# Interface mutations in an antibody Fv designed against GloC

The target is hydroxyacylglutathione hydrolase GloC from Clostridiaceae.

Target sequence: MKMSVIQAGAYMTNCYMIIDENTNESIVIDPGDAPDALLKAFKATKTKLSFILLTHGHADHTAAVSEFKKEFGVDVYMNEDDSKLINSGEYMFGTTSENATKCVSDGDELQFGDIKIKCIKTPGHTPGGMCYLIGNCLFSGDTLFNSSIGRTDFPGGNFQTLIDAIKNKLMKLDENIVVYPGHGEKTTIGYEKTHNPFI

Starting Fv, numbered sequentially along each chain: VH: QVQLVQSGAEVKKPGASVKVSCKASGYTFTYYAMNWMRQAPGQGLEWMGWIFAHTDKTTYADKFQGRVTFTLDTSISTAYMELSRLRSDDTAVYYCARGIIGSPGGNIIDIWGQGTLVTVSS VL: DVVMTQSPLSLPVTLGQPASISCRSSQSFLNGYEESLLHWYLQKPGQSPQLLIYELSSRASGVPDRFSGSGSGTDFTLKISRVEAEDVGVYYCMQMRDHRATFGQGTKLEIK

Structure prediction before any mutation:
């Protein structure tokens, strides 16, 4: 498994491109802005895009989705609760052209090539926040950051819901799992268990 | 309406301690951090540290480490700052301020109390 | 600790004219995520400070669009496109890297 990180937009959102080297199939997680730059970077991988994953429905994680849909014609996955907020035009959320074509739920498993993805619903930053566990890598979106957590003061956010999701779902994972957040530097479950000031 | 109301002005002698209270209303107290700042007469703002109500975790600015203590009483939504071994240069207005936690920008200080003047003189 | 240095410290401005306040950090903010740890405050005469700009460039609730923030690396700027009488006060930049805040010295804006 090979991974690239491209930061895009005013908030430097981490867009992850993940490749199964055995099958040359790939996915993109959170194509958040700068569609021309992200498309160029993706095409340089010379891989077949299987689908797009969204950790949540905020605009800074979705803004390049419509360009990837037009170019590659692939499905886009997100939790239903955030997809509904996009459709209603909720503040901070993406537009309908950036919305999911299929939904994922807690405990669902996706696959591209020979690589399996475990979907973990972690609401609180948004109602439909999702983390994606791929091998030893947790793509946490805006649920868990290096030494921080997602804000909960935007529409649909809830602090206690977020803390419960982190403590009951993420902090129970193997301590060696590497966390790849929506913004900022990577961390580990083990580091956050002992050093995060908000958990 | 979000509001932070601080205790009244205090006059202290060098070597004493002072404890300033900050009563919060209009929001869920345990969901936010509480920051403490001070401002000496005619001077700029100085951050003293913060406490997060949910975890009781504190962070103190290095200058105040060992002299300042932050505490909470969540049953009455009140934060306290105690500064010990007072010196004349501790004369300042002391502010509590609410911190929005969990953002790419870190702790965002949004709502401030009215300030509490602490005068240290012999 | 990150030291924030403002200039100018005193800023007399004619009503209706633009104003610009510089804030320089002692350590480089390496990317847009770290740059979002920079905030601006206004303390009007006789009042507590109030949040003006958060996360580099976002205006706080009720702040008019004549205020804008920008910058990168070590150099950050607050601009007022047209100064009004209500803008009088002391402006502070503040950074929150590693959950530890430091304020600039303040810039006193006053009307000529």
């Amino acid at each position: 498994m090979k991974m690239s990180v491209i930061q895009a937009g005013a908030y430097m959102t981490n867009c992850y491109m993940i490749i199964d080297e055995n099958t040359n199939e790939s996915i993109v997680i959170d194509p958040g802005d700068a569609p021309d730059a992200l498309l160029k970077a993706f095409k340089a991988t010379k891989t077949k895009l299987s689908f797009i994953l969204l950790t949540h429905g905020h605009a800074d994680h979705t803004a390049a989705v419509s360009e990837f849909k037009k170019e590659f014609g692939v499905d886009v996955y997100m939790n239903e609760d955030d997809s509904k907020l996009i459709n209603s035009g909720e503040y901070m959320f993406g537009t309908t052209s950036e919305n999911a074509t299929k939904c994922v739920s807690d405990g669902d498993e996706l696959q591209f090539g020979d690589i399996k993805i475990k979907c973990i619903k972690t609401p609180g930053h948004t109602p439909g926040g999702m983390c994606y566990l791929i091998g030893n890598c947790l793509f946490s979106g805006d649920t868990l950051f290096n030494s921080s957590i997602g804000r909960t003061d935007f529409p649909g956010g809830n602090f206690q819901t977020l803390i419960d999701a982190i403590k009951n779902k993420l902090m129970k994972l193997d301590e060696n799992i590497v966390v790849y957040p929506g913004h900022g530097e990577k961390t580990t479950i083990g580091y956050e268990k002992t050093h995060n000031p908000f958990i | 309406q979000v509001q932070l109301v601080q205790s009244g002005a205090e006059v202290k002698k060098p070597g004493a301690s002072v404890k300033v209270s900050c009563k919060a209303s209009g929001y869920t107290f345990t969901y936010y951090a509480m920051n403490w700042m001070r401002q000496a007469p005619g001077q700029g703002l100085e951050w003293m540290g913060w406490i997060f109500a949910h975890t009781d975790k504190t962070t103190y600015a290095d200058k105040f480490q060992g002299r300042v203590t932050f505490t909470l009483d969540t049953s009455i939504s009140t934060a306290y700052m105690e500064l010990s071994r007072l010196r004349s240069d501790d004369t300042a207005v002391y502010y509590c301020a609410r911190g929005i936690i969990g953002s790419p920008g870190g702790n965002i200080i949004d709502i401030w109390g009215q300030g509490t003047l602490v005068t240290v003189s012999s | 600790d990150v030291v924030m240095t403002q200039s100018p410290l005193s800023l007399p401005v004619t009503l209706g004219q633009p104003a610009s306040i510089s804030c320089r950090s002692s350590q480089s903010f390496l990317n847009g995520y770290e740059e979002s740890l920079l905030h601006w405050y206004l303390q009007k005469p006789g009042q507590s400070p109030q949040l003006l700009i958060y996360e580099l460039s976002s205006r706080a609730s009720g702040v008019p669009d004549r205020f804008s923030g920008s910058g990168s690396g070590t150099d950050f700027t607050l601009k007022i496109s047209r100064v009004e009488a209500e803008d009088v006060g002391v402006y502070y930049c503040m950074q929150m890297r590693d959950h530890r805040a430091t304020f600039g010295q303040g810039t006193k804006l006053e009307i000529k």

All structures and outcomes here are computational predictions, and none is a laboratory measurement.

## Light-chain S36K

Light-chain S36K is predicted to stabilize the complex and becomes the current lead. This CDR-L1 serine has no persistent target contact, whereas lysine hydrogen-bonds to the backbone of target Ala10 and lies against Tyr11. Its length probably bridges a gap that serine cannot.

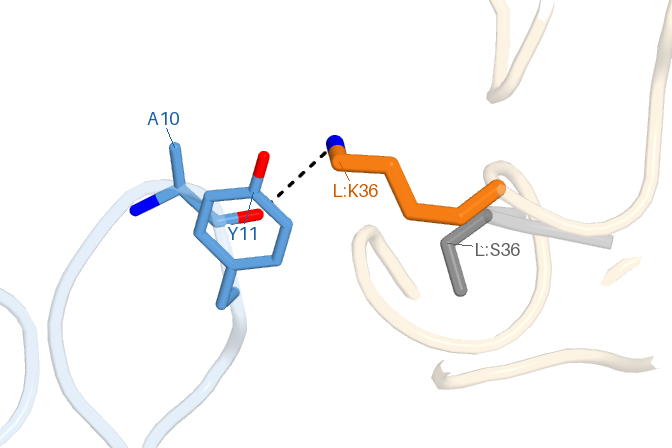
Light-chain S36K beside target Ala10 and Tyr11, with the old side chain gray, the new one orange and target residues blue. Each close-up shows one of several predicted models, with close polar atoms joined by dashes; only those that persist from model to model count as bonds in the text.

## Heavy-chain Y31W and H54Y

With heavy-chain Y31W and H54Y, the modelled interface improves, and both are carried forward. In CDR-H1, Trp31 keeps tyrosine's contacts with target Phe159 and Gln160. In CDR-H2, Tyr54 retains target Phe159 and also reaches Ile163. Larger aromatics may cover this hydrophobic helix face better, although neither mutation is tested alone.

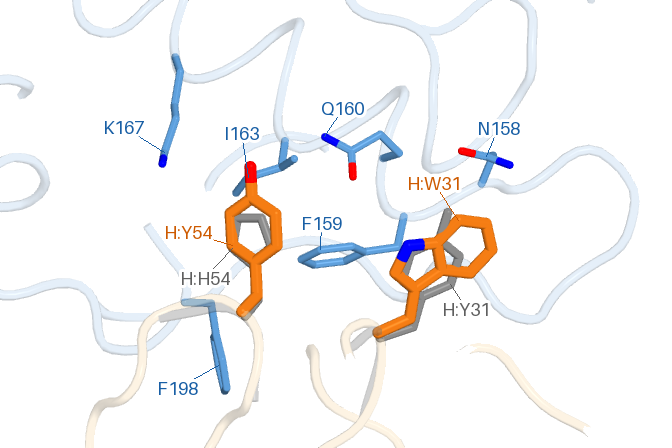
Heavy-chain Y31W and H54Y with target Phe159, Gln160 and Ile163.

## Heavy-chain S103V

Heavy-chain S103V scores about level with the current lead and is not adopted. The CDR-H3 serine touches target Phe145, hydrogen-bonds to Ser148 and pairs backbones with Ile149. Valine instead rests against target Arg151, apparently an even trade.

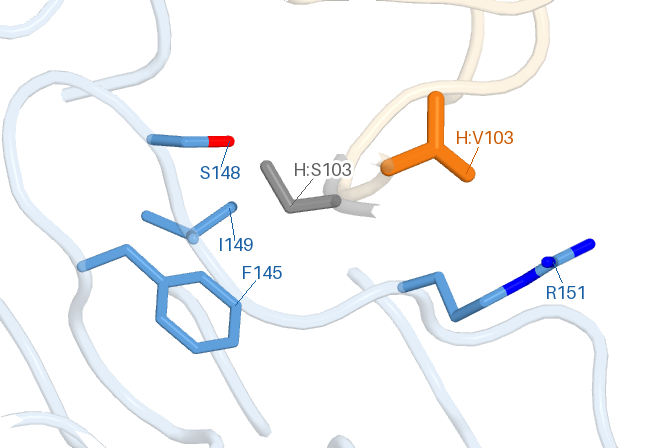
Heavy-chain S103V among target Phe145, Ser148, Ile149 and Arg151.

## Heavy-chain F52Y and light-chain Y33D

Heavy-chain F52Y with light-chain Y33D underperforms in silico. Heavy-chain Tyr52 keeps target Phe159 and Phe198, adding a hydrogen bond to the latter's backbone. Light-chain Asp33 stays against target His183 and bonds to the Gly184 backbone, but gives up Tyr11 and Met12. The new polar contacts may not repay the lost aromatic coverage.

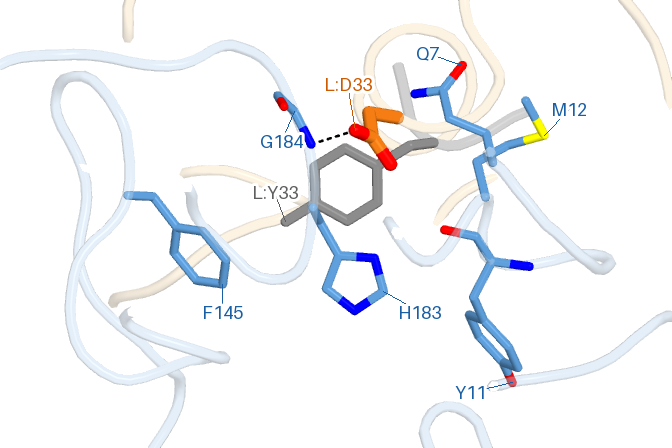
Light-chain Y33D with target Tyr11, Met12, His183 and Gly184.

## Heavy-chain G102R

Heavy-chain G102R is predicted to weaken binding sharply. This CDR-H3 glycine only grazes the target's Ser148–Arg151 loop and Phe198. Arginine brings a positive charge close to target Arg151, and neighbouring heavy-chain Ser103 changes hydrogen-bond partners. Repulsion and crowding are both plausible causes.

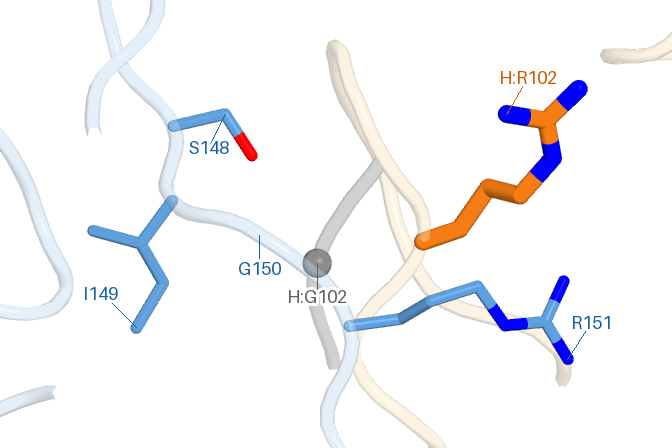
Heavy-chain G102R beside target Ser148, Ile149, Gly150 and Arg151.

## Heavy-chain I101Y and light-chain K36V

The variant pairing heavy-chain I101Y with light-chain K36V scores below the current lead. In CDR-H3, Tyr101 preserves isoleucine's contacts with target Ile149, Phe159 and Phe198 and adds a hydrogen bond to Thr152. Light-chain Val36 still meets target Tyr11 but loses the bond to Ala10. Either that loss or tyrosine's bulk could be responsible.

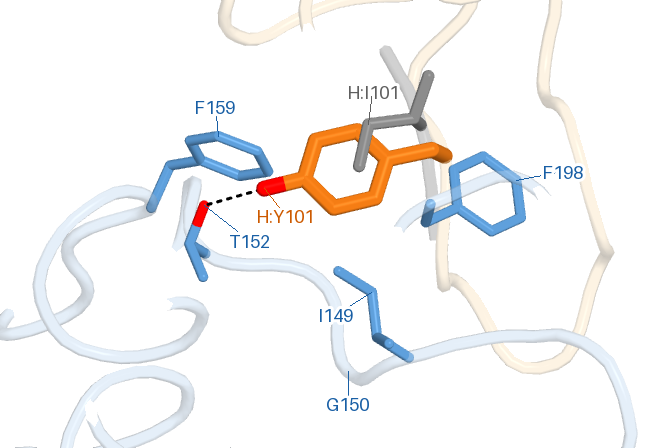
Heavy-chain I101Y with target Ile149, Thr152, Phe159 and Phe198.

## Heavy-chain W31V and light-chain H99S

Under heavy-chain W31V and light-chain H99S, the modelled interface deteriorates markedly. Heavy-chain Val31 keeps target Phe159 but not Gln160. In CDR-L3, His99 bonds to the backbone of target Ser147 and leans on Pro197 and Phe198, whereas serine merely brushes Pro197. Both replacements seem too small to cover their sites.

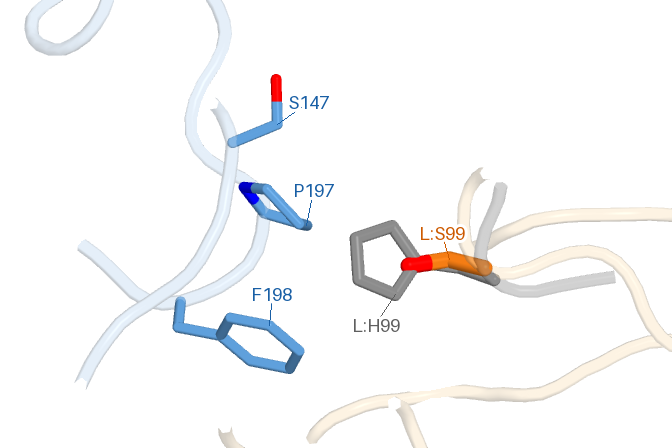
Light-chain H99S near target Ser147, Pro197 and Phe198.

## Heavy-chain K57N and G102R, light-chain Y33A

Heavy-chain K57N and G102R plus light-chain Y33A are predicted to destabilize the complex severely. In CDR-H2, Asn57 bonds to the target backbone at Pro197 instead of Asn196. Heavy-chain Arg102 now forms a salt bridge with target Asp153, yet remains near Arg151 and is probably still a liability. Light-chain Ala33 loses target Tyr11 and His183 and scarcely reaches Met12.

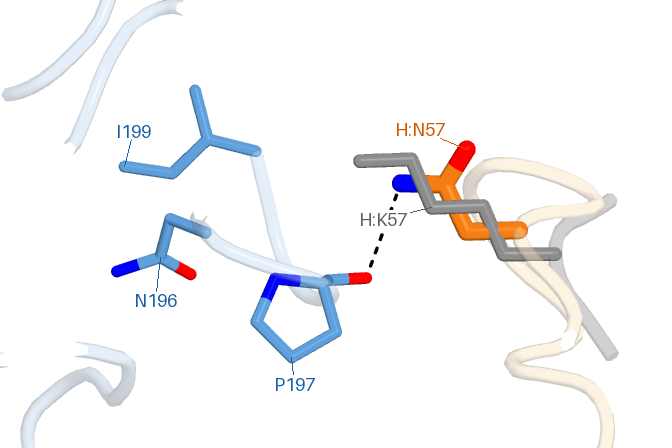
Heavy-chain K57N with target Asn196, Pro197 and Ile199.

## Heavy-chain Y54E, K57F and I101N

Together, heavy-chain Y54E, K57F and I101N score far below the current lead. Heavy-chain Glu54 loses target Ile163, and heavy-chain Phe57 cannot reproduce lysine's bond to target Asn196. Heavy-chain Asn101 exchanges target Ile149 and Phe159 for a hydrogen bond to the Gly150 backbone. Polar side chains at positions 54 and 101 likely suit this hydrophobic patch poorly.

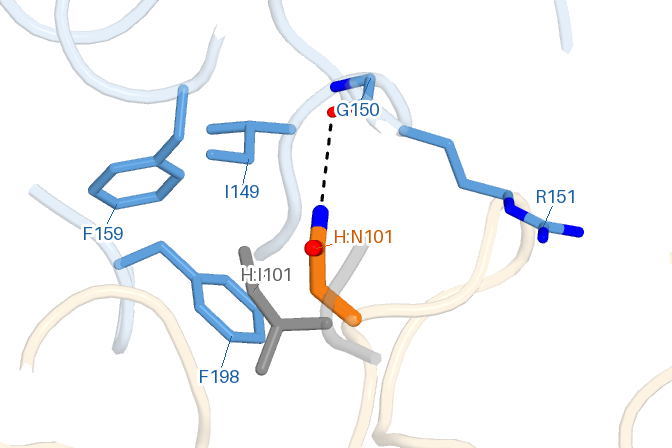
Heavy-chain I101N among target Ile149, Gly150, Phe159 and Phe198.

## Heavy-chain W31Y and I101G, light-chain E35D

Combining heavy-chain W31Y and I101G with light-chain E35D is predicted to weaken binding. Heavy-chain Tyr31 retains target Phe159 but not Gln160. Heavy-chain Gly101 abandons target Ile149 and Phe159 and only skims Arg151 and Phe198, presumably leaving a hollow. Light-chain position 35 has no lasting target contact with either acid.

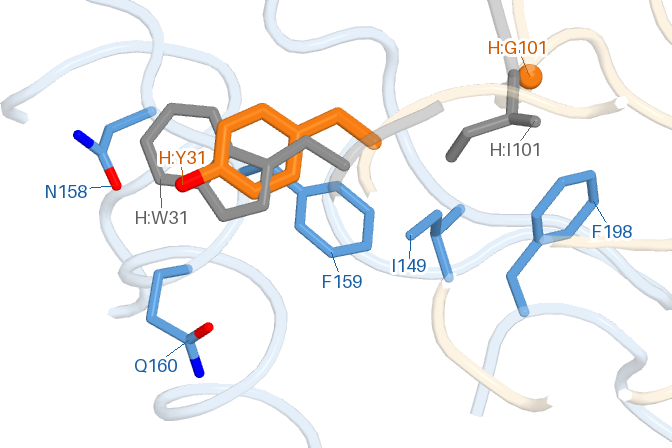
Heavy-chain I101G and W31Y with target Ile149, Phe159, Gln160 and Phe198.

## Heavy-chain P104Y and G105L

Heavy-chain P104Y with G105L underperforms in silico by a wide margin. Where CDR-H3 Pro104 rests on target Tyr11, tyrosine bonds to that residue's backbone and touches Phe145 and His183. Heavy-chain position 105 makes no persistent contact either way. The direct contacts do not explain the drop, but replacing proline and glycine may distort the loop.

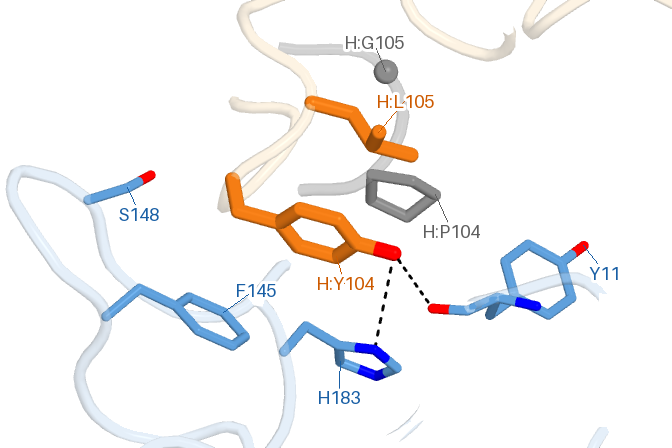
Heavy-chain P104Y and G105L near target Tyr11, Phe145 and His183, with the old binder overlaid on the new pose.

## Heavy-chain S103V, light-chain L37F and S58N

Heavy-chain S103V with light-chain L37F and S58N outperforms the current lead in silico and replaces it. Heavy-chain Val103 again trades serine's contacts for target Arg151, while light-chain Phe37, like leucine, does not steadily engage the target. In CDR-L2, Asn58 gains a hydrogen bond to target Tyr11, as does nearby light-chain Glu55. Since S103V alone is neutral, the gain probably involves the light-chain mutations, perhaps through these bonds.

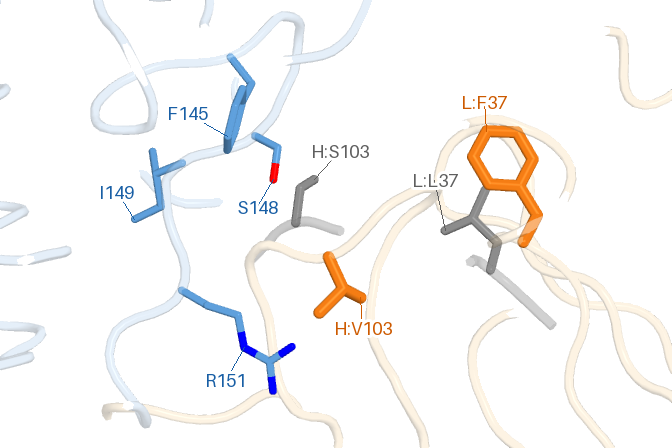
Heavy-chain S103V and light-chain L37F with target Phe145, Ser148, Ile149 and Arg151.

## Heavy-chain F52D and light-chain N31D

Heavy-chain F52D with light-chain N31D scores far below the current lead. The variant cannot be placed reliably on the target, so its contacts are unknown. In the current lead, heavy-chain Phe52 spans target Phe159 and Phe198, while light-chain Asn31 just grazes target Met12. A carboxylate against those aromatic rings would probably be costly.

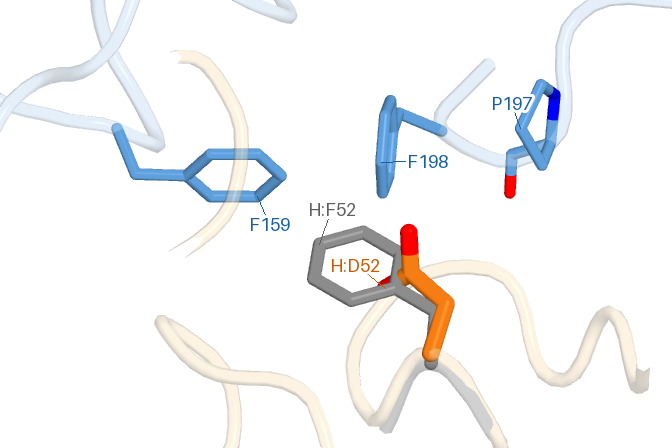
Heavy-chain F52D, overlaid on the earlier pose, with target Phe159, Pro197 and Phe198.

## Heavy-chain W31Y and I101V, light-chain K36R

With heavy-chain W31Y and I101V and light-chain K36R, the modelled interface deteriorates. Heavy-chain Tyr31 loses target Asn158, and heavy-chain Val101 keeps Phe198 on the target but not Ile149 or Phe159. Light-chain Arg36 bonds to the backbone of target Tyr11 instead of Ala10. Even conservative mutations appear to loosen the fit, though their shares cannot be separated.

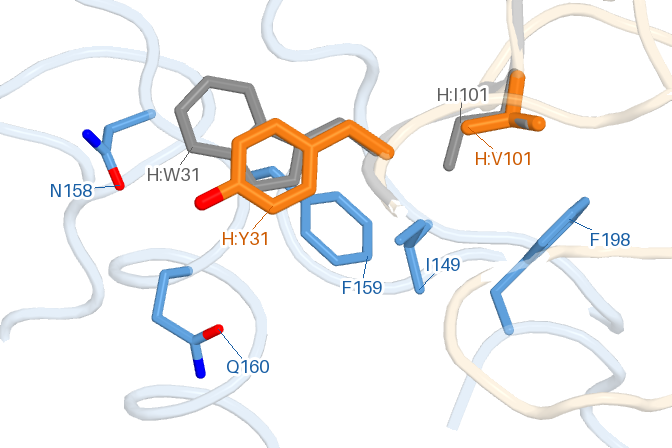
Heavy-chain I101V and W31Y with target Ile149, Asn158, Phe159 and Phe198.

## Heavy-chain W31Y, F52L and I101G

Heavy-chain W31Y, F52L and I101G are predicted to destabilize the complex greatly, and no dependable binding geometry emerges. In the current lead, each of these positions touches target Phe159, and the latter two also meet Phe198. Shrinking them together likely dismantles the hydrophobic centre of the interface.

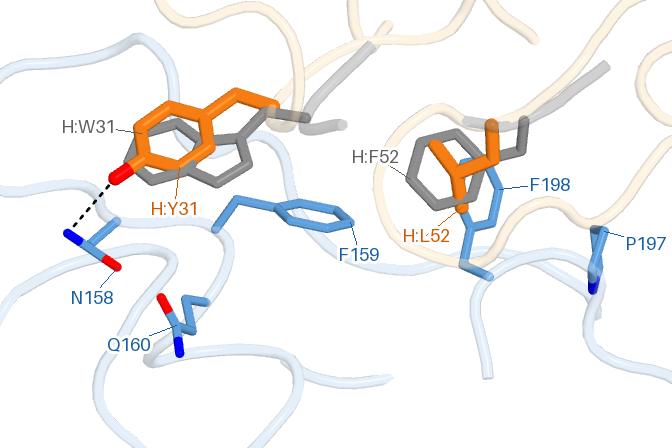
Heavy-chain F52L and W31Y near target Asn158, Phe159 and Phe198.

## Heavy-chain F52Y and Y54W, light-chain H99T

Heavy-chain F52Y and Y54W with light-chain H99T underperform heavily in silico, leaving the binder's placement uncertain. The larger heavy-chain rings might crowd target Phe159, while threonine may fail to replace histidine against target Ser147, Pro197 and Phe198. Both readings rest on the old contacts alone.

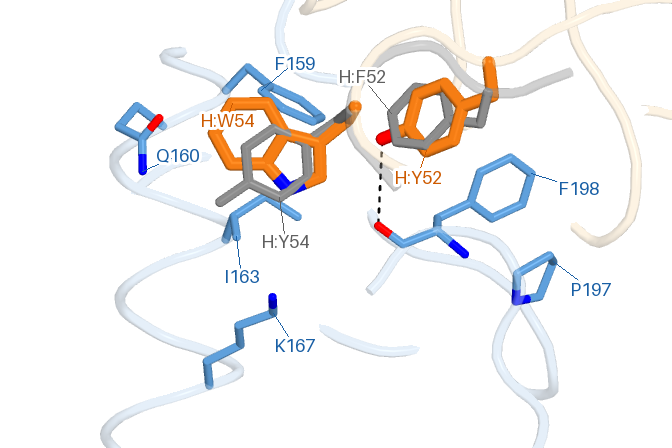
Heavy-chain Y54W and F52Y with target Phe159, Ile163 and Phe198.

## The final design

The best design carries heavy-chain Y31W, H54Y and S103V with light-chain S36K, L37F and S58N. It scores far above the starting Fv, and its interface is predicted with confidence.

Final sequence: VH: QVQLVQSGAEVKKPGASVKVSCKASGYTFTWYAMNWMRQAPGQGLEWMGWIFAYTDKTTYADKFQGRVTFTLDTSISTAYMELSRLRSDDTAVYYCARGIIGVPGGNIIDIWGQGTLVTVSS VL: DVVMTQSPLSLPVTLGQPASISCRSSQSFLNGYEEKFLHWYLQKPGQSPQLLIYELSNRASGVPDRFSGSGSGTDFTLKISRVEAEDVGVYYCMQMRDHRATFGQGTKLEIK

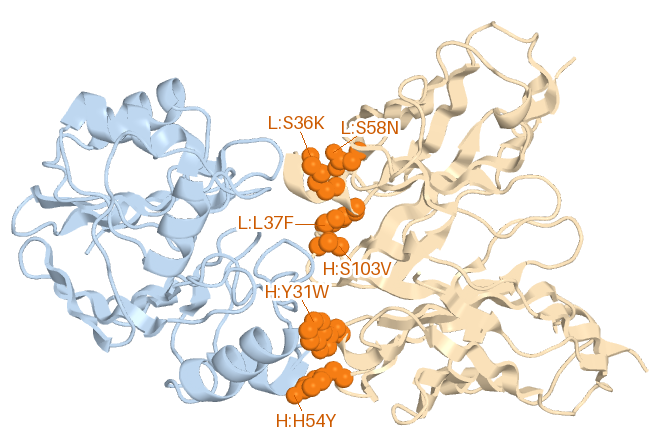
The final complex, with the target pale blue, the binder pale orange and mutated side chains as orange spheres.

## What the predictions favor

The predictions favor close hydrophobic coverage of target Ile149, Phe159, Ile163, Pro197 and Phe198. Aromatics at heavy-chain positions 31, 50, 52 and 54 supply it, along with heavy-chain Ile101 and light-chain His99. Every variant replacing heavy-chain Phe52 or Ile101, or light-chain His99, scores lower, although always alongside other mutations.

Around this centre, the models favor side chains that reach hydrogen-bond partners: light-chain Lys36 to the backbone of target Ala10, heavy-chain Thr55 and Lys57 to the target's C-terminal backbone, and probably light-chain Glu55 and Asn58 to target Tyr11. Light-chain Tyr33 adds aromatic cover over target Met12 and His183.

The predictions argue against a bulky positive residue at heavy-chain position 102 beside target Arg151, against replacing heavy-chain Pro104 and Gly105 together with large residues, and against giving up hydrophobic contact merely to gain a hydrogen bond.